Scientist: The target is a helix-turn-helix transcriptional regulator from Actinomycetes: MAKDDQLFYCPVELALDVIGGKWATIVLSLLKEGVHRYGALRRRVPQVSEKVLVQRLRSLEERGLIARHSDCGKPPLAVSYRLTEEGESLVPVLNALYAWGEQRASRTGIGFVAVAEQASAASP

The starting minibinder is: PDFDPDDMRGLMLDLTPEEKEALRRASPETREALRDWLRRLRAEDPEFAAEVEDVIEEILGPQ

This is the structural model for those sequences.
């Protein structure tokens, strides 16, 4: 019941729809790395508004890729997120995308956000 | 310690009905901490405070 009666041309299209674009993949990657608390996630992606971040987390939870945990009974009042079993199954896909992207960036001289700080490293 | 005031921001933006009820039944100390947090938030980030103020005041009751 998690999806909106969408039709897809192929399984790759479905996979890309499920991971929800840039912020979903970044959030999933941070969770894989052990960044679980909301505040820590927020500080890792300061370029995204908190409203958008919460919406992406809610969408990933509704799709069954992450589980949300909170402790409202006593301080500290916090919320954290962890990958579910299905969310974990995406890790090899994310790793393959990262490896491909890194290899392409190296071969083409395309940099990431920190390119200005590492201009000499782009020329092996 | 592990206390992180930014963690409360995410909680308050996306409270479930169960979490609202848990906060309604929370200790006086916890409810006062929430009231103090909102007071500071209004000074520091009024746009965000406006986003969460109604739900927090519903939980705590009017001041």
């Amino acid at each position: 019941m998690a999806k909106d009666d969408q039709l897809f041309y192929c399984p790759v299209e479905l996979a890309l729809d499920v991971i929800g674009g840039k912020w979903a993949t970044i959030v999933l990657s941070l969770l894989k790395e052990g960044v679980h608390r909301y505040g820590a996630l927020r500080r890792r992606v300061p370029q995204v508004s908190e409203k958008v971040l919460v919406q992406r987390l809610r969408s990933l939870e509704e799709r069954g890729l992450i589980a949300r945990h909170s402790d409202c009974g006593k301080p500290p009042l916090a919320v954290s997120y962890r990958l579910t079993e299905e969310g974990e199954s995406l890790v090899p896909v994310l790793n393959a995308l990262y490896a491909w992207g890194e290899q392409r960036a190296s071969r083409t001289g395309i940099g990431f956000v920190a390119v200005a700080e590492q201009a000499s490293a782009a020329s092996p | 310690p592990d206390f992180d005031p930014d963690d409360m921001r995410g909680l308050m933006l996306d409270l479930t009905p169960e979490e609202k009820e848990a906060l309604r039944r929370a200790s006086p100390e916890t409810r006062e901490a929430l009231r103090d947090w909102l007071r500071r938030l209004r000074a520091e980030d009024p746009e965000f405070a406006a986003e969460v103020e109604d739900v927090i005041e519903e939980i705590l009751g009017p001041q």

Colleague: All the structures and changes in binding here are predictions, and none has been measured.

Scientist: What does L13I do? Binder L13, in helix 1, rests against the target's E50 and V54.

Colleague: Predicted affinity falls. Isoleucine only grazes target V54, and the salt bridges from binder D14 to target R68 and binder E51 to target K51 disappear. Branching next to the backbone probably keeps it from reaching as leucine does.

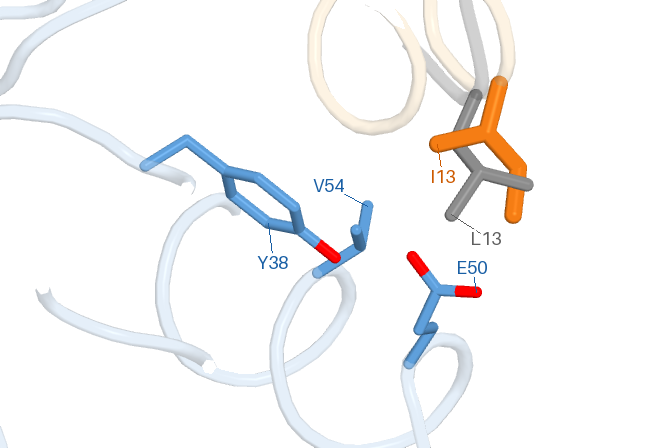
L13I beside target E50 and V54, with the old side chain gray, the new one orange and target residues blue. Only one of the repeated predictions is pictured each time, with dashes for its possible hydrogen bonds; the text follows the consensus of the predictions, so the two can differ.

Scientist: And D7Y+T16W+A22Y? Binder D7 pairs with target R37, touches A78 and hydrogen-bonds to the G39 backbone. Binder T16 and A22 just brush target R68 and C72, respectively.

Colleague: The modelled interface deteriorates sharply, leaving no reliable placement for the binder. The aromatic rings may be too bulky, though no one mutation can be blamed.

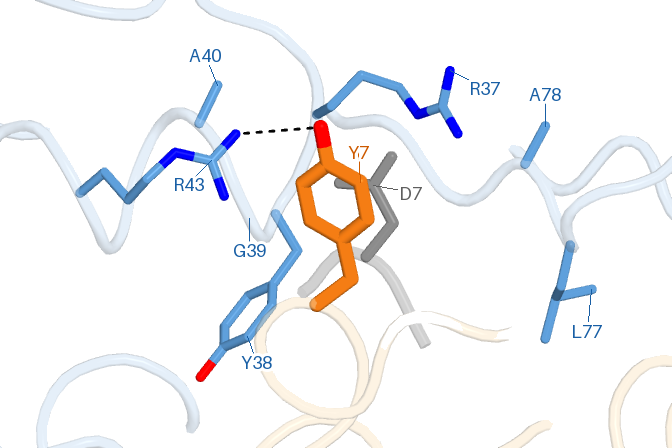
D7Y near target R37, G39 and A78.

Scientist: What about L13V, a smaller side chain against target E50 and V54?

Colleague: It is expected to reduce affinity. Valine keeps target V54 but loses E50, and binder L11 leaves target V79. As with isoleucine, leucine's reach seems to be missed.

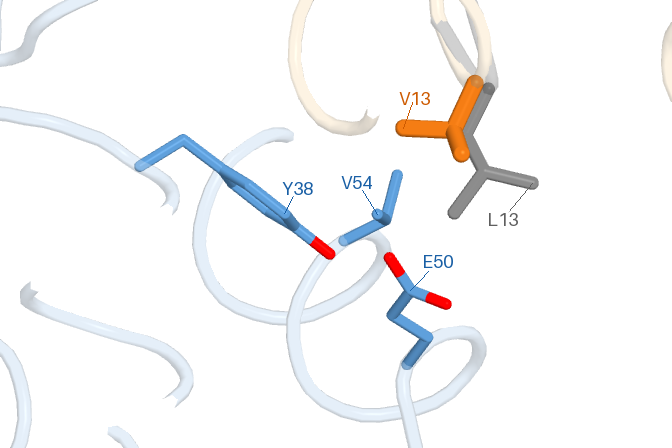
L13V beside target E50 and V54.

Scientist: In helix 2, binder E19 forms a salt bridge with target R68, hydrogen-bonds to S70 and touches C72. What happens with E19I?

Colleague: Predicted affinity drops steeply, and the binding mode becomes uncertain. Isoleucine's side chain cannot hydrogen-bond, which likely makes it a poor partner for this polar stretch of the target.

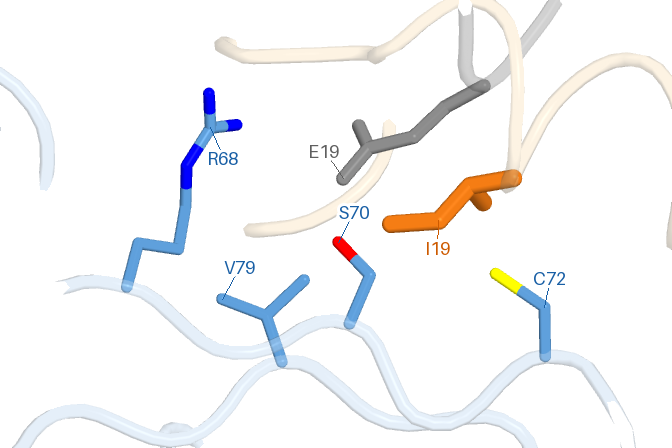
E19I near target R68, S70 and C72.

Scientist: How does D4Q+D7T+R9Y fare? Binder D4 and D7 pair with target R43 and R37, while binder R9 pairs with target E50 but sits near the like-charged R42.

Colleague: The modelled interface is far poorer, with no trustworthy arrangement. Removing acids that face arginines is a plausible cause, but the mutations aren't separated.

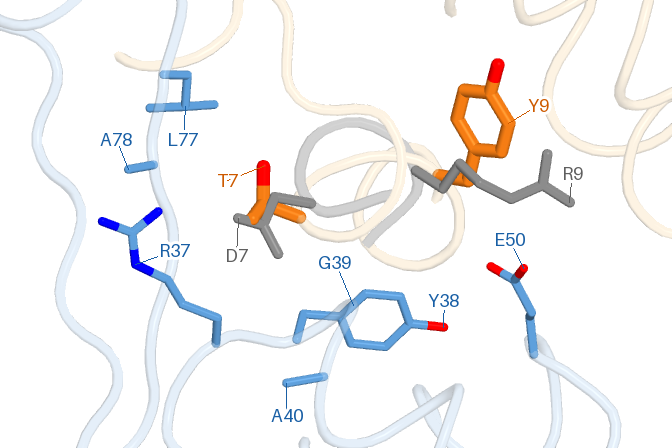
D7T and R9Y near target R37, G39 and E50.

Scientist: And D7E alone, lengthening the acid that meets target R37?

Colleague: Predicted affinity is about unchanged. Glutamate gives up the salt bridge but still touches target R37 and A78, and bonds to the backbone of both Y38 and G39. That may offset the losses, which include binder L23's contacts.

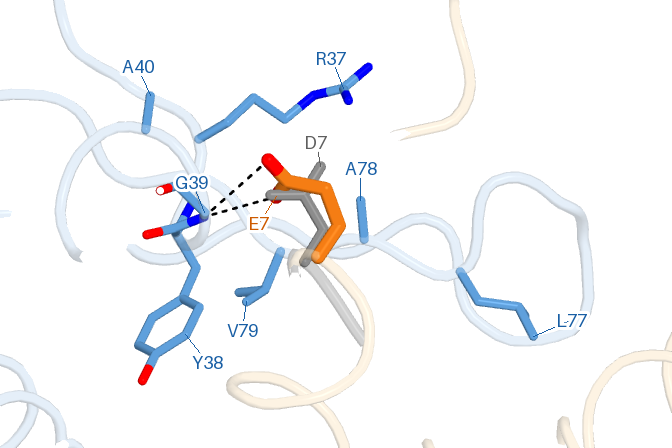
D7E beside target R37, Y38, G39 and A78.

Scientist: What of D4V+D6N+E19N? Binder D4 pairs with target R43, D6 with R42 and R43, and E19 with R68.

Colleague: That is expected to reduce affinity. Binder V4 skims target P76 and L77, N6 hydrogen-bonds to target R42, and N19 to target R68 and S70. Neutral hydrogen bonds apparently don't replace those salt bridges taken together.

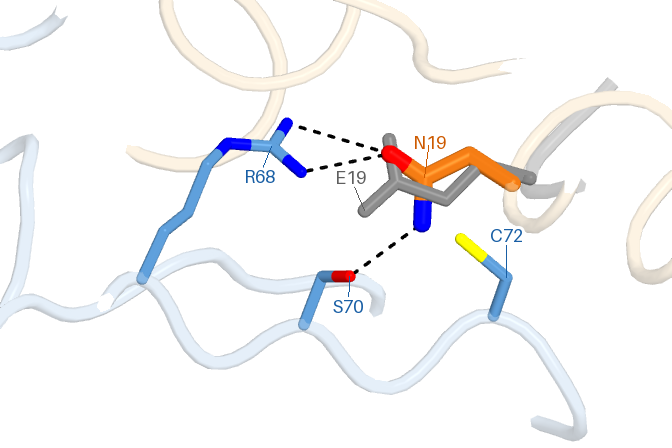
E19N beside target R68, S70 and C72.

Scientist: Take R9H+L13Q+L23I. Binder R9 meets target R42 and E50, L13 meets E50 and V54, and L23 lies against C72 and L77.

Colleague: The modelled interface deteriorates, and the binder shifts. Its H9 touches target Y38 and E50, Q13 retains V54, and I23 holds no lasting contact. Binder M8 also leaves target L77, so lost hydrophobic packing may outweigh the new polar contacts elsewhere.

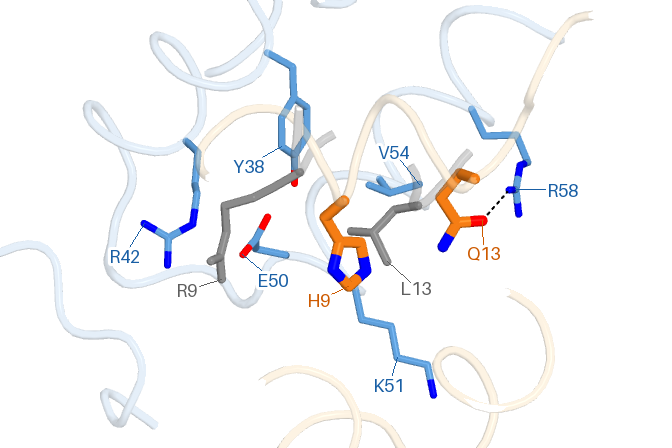
R9H and L13Q near target Y38, E50 and V54.

Scientist: And L13E+D14P+E19D? Binder L13 touches target V54 and E19 bonds to S70. The loop residue D14 pairs with target R58 and R68 and also binds R68 through its backbone.

Colleague: Predicted affinity falls a long way, and no dependable complex emerges. Proline removes an acid and constrains the loop, while glutamate puts charge beside target E50. Either could hurt, and E19D's own effect can't be read here.

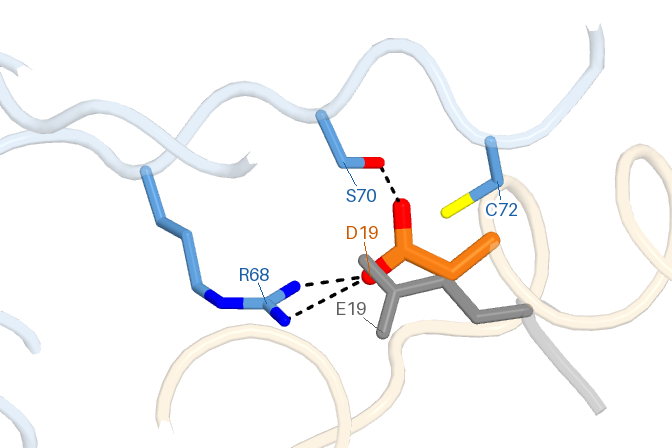
E19D near target R68, S70 and C72.

Scientist: What comes of D4E+D7N+G10P? Binder D4 and D7 engage target R43 and R37, and G10 lightly touches target Y38 and V79.

Colleague: A large reduction in affinity is expected, with the binder's position unresolved. Proline could disrupt helix 1, although the other mutations may contribute.

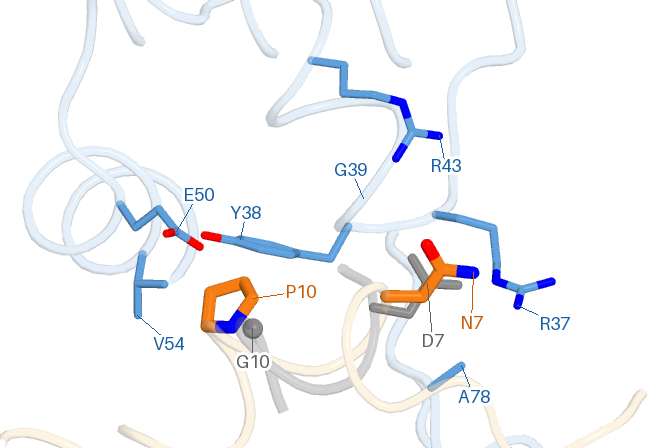
D7N and G10P near target R37, Y38 and G39, with the variant laid onto the reference's pose.

Scientist: How about D6Q+L11I+E19P? Binder D6 pairs with target R42 and R43, L11 nestles against C72, L77 and V79, and E19 bonds to R68 and S70.

Colleague: Predicted affinity falls. Binder Q6 touches only target G39, I11 trades target C72 for A78, and P19 meets target S70 without a hydrogen bond. The missing polar bonds are a likely part of the cost.

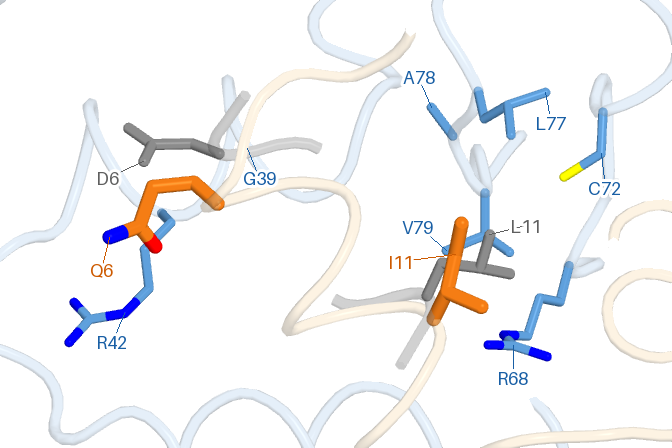
L11I and D6Q near target G39, R42, C72, L77 and V79.

Scientist: In helix 4, binder E51 forms a salt bridge with target K51. What does E51D do?

Colleague: The modelled interface holds about level. The shorter acid has no stable target contact, and binder D14's bridge to target R68 goes too. Neither bridge seems essential.

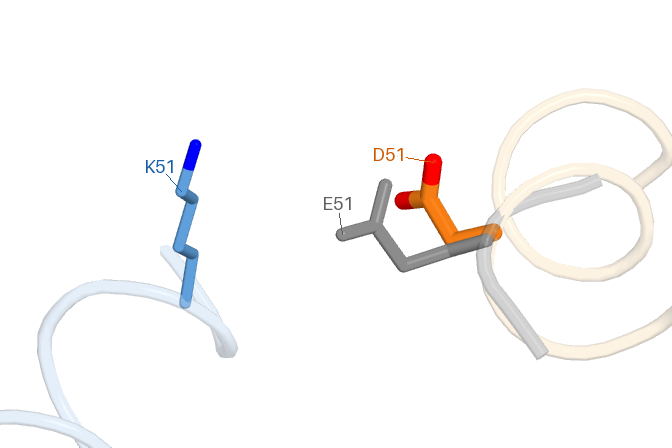
E51D near target K51.

Scientist: And R9Q, where the binder's arginine lies between target E50 and R42?

Colleague: Little change in affinity is expected. Glutamine still touches target E50, and the binder shifts so that its D7 takes over the bridges to target R42 and R43 from D4 and D6. Losing an attraction and a repulsion together may roughly cancel.

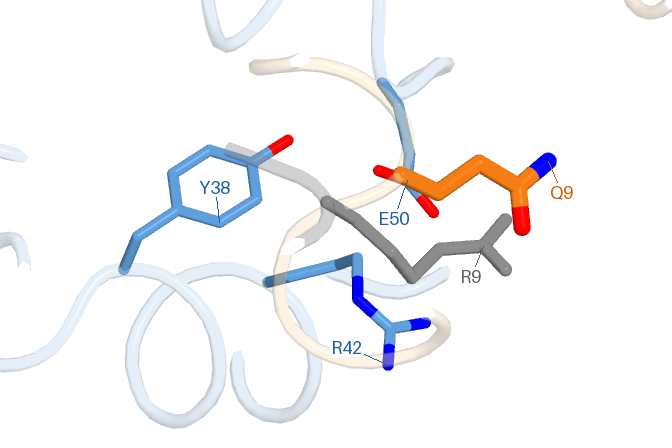
R9Q near target R42 and E50.

Scientist: What about D2R+R9Y+F48L? Binder D2 grazes target R37, R9 meets R42 and E50, and F48 leans on E50.

Colleague: This is expected to enhance affinity, and the variant becomes the reference. Binder R2 lies against target P75 and makes a backbone-to-backbone hydrogen bond with L77. Binder Y9 covers target E50, K51 and V54, L48 touches target K51, and the backbones of binder G10 and L11 bond to target R68. Broader packing without the repulsion from target R42 may help, but the credit belongs to the set. R9Y also appeared in a much poorer variant, so context matters.

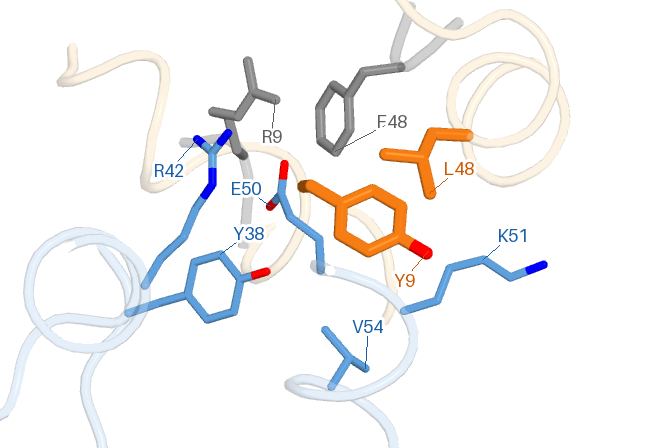
R9Y and F48L near target E50, K51 and V54.

Scientist: What does E19D do on this reference? Binder E19 now bonds to target S70 and touches C72, without the R68 bridge.

Colleague: Predicted affinity rises, so this variant is carried forward as the reference. Aspartate keeps both contacts and adds a hydrogen bond to the target's C72 backbone, while binder L48 gains target E50. The shorter acid probably fits better here, a benefit that companion mutations or the different background could have hidden earlier.

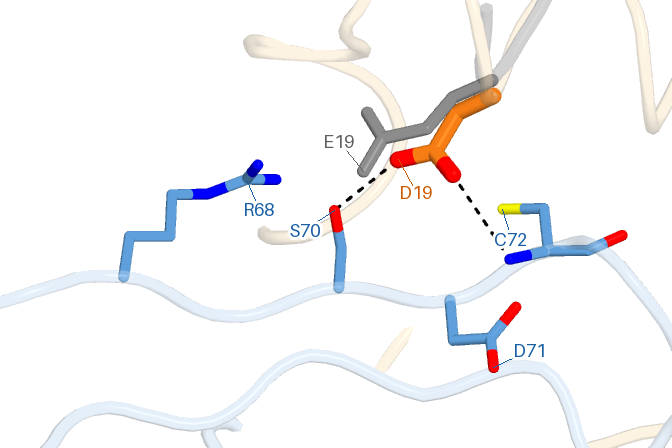
E19D beside target S70 and C72.

Scientist: And L23F, where the binder's helix 2 meets target C72 and L77?

Colleague: The modelled interface deteriorates badly. Phenylalanine touches the same residues, but binder R2 loses target P75, and binder L48 and E51 lose packing against target E50 and K51. The ring may push the binder out of position, though the local contacts don't explain so large a drop.

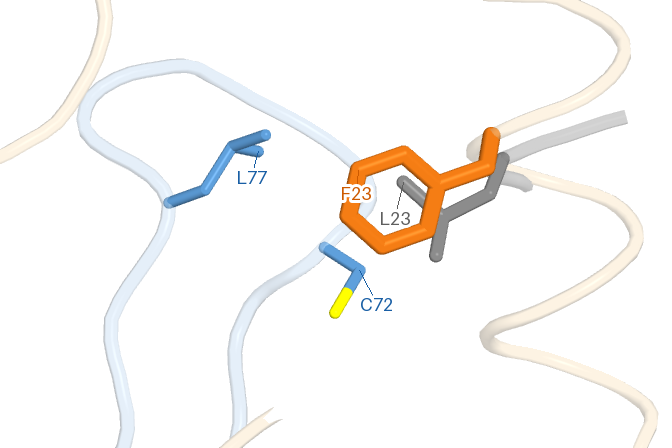
L23F beside target C72 and L77.

Scientist: Which design is best overall?

Colleague: The one carrying D2R+R9Y+E19D+F48L, with a confidently modelled interface and predicted affinity far above the start: PRFDPDDMYGLMLDLTPEDKEALRRASPETREALRDWLRRLRAEDPELAAEVEDVIEEILGPQ

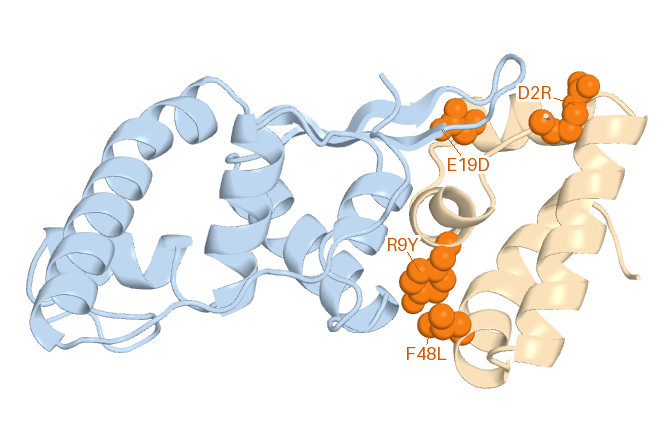
The final complex, with the target pale blue, the binder pale orange and the side chains that differ from the start as orange spheres.

Scientist: So what does this target want from a binder?

Colleague: The predictions favor acids at binder positions 4, 6, 7 and 14, facing target R37, R42, R43 and R58, and a short acid at 19 for target S70 and the C72 backbone. Binder M8, L11 and L23 supply hydrophobic cover around target L77, while L13 and Y9 cover V54. The backbone at binder 10, 11 and 14 bonds to target R68. R2, Y9 and L48 are favored as a group, and the salt bridge at binder 51 looks dispensable.

The predictions argue against isoleucine or valine at binder 13, isoleucine at 19 and phenylalanine at 23. Variants that remove several acids or introduce prolines also fare poorly, though those mutations only appear in combination.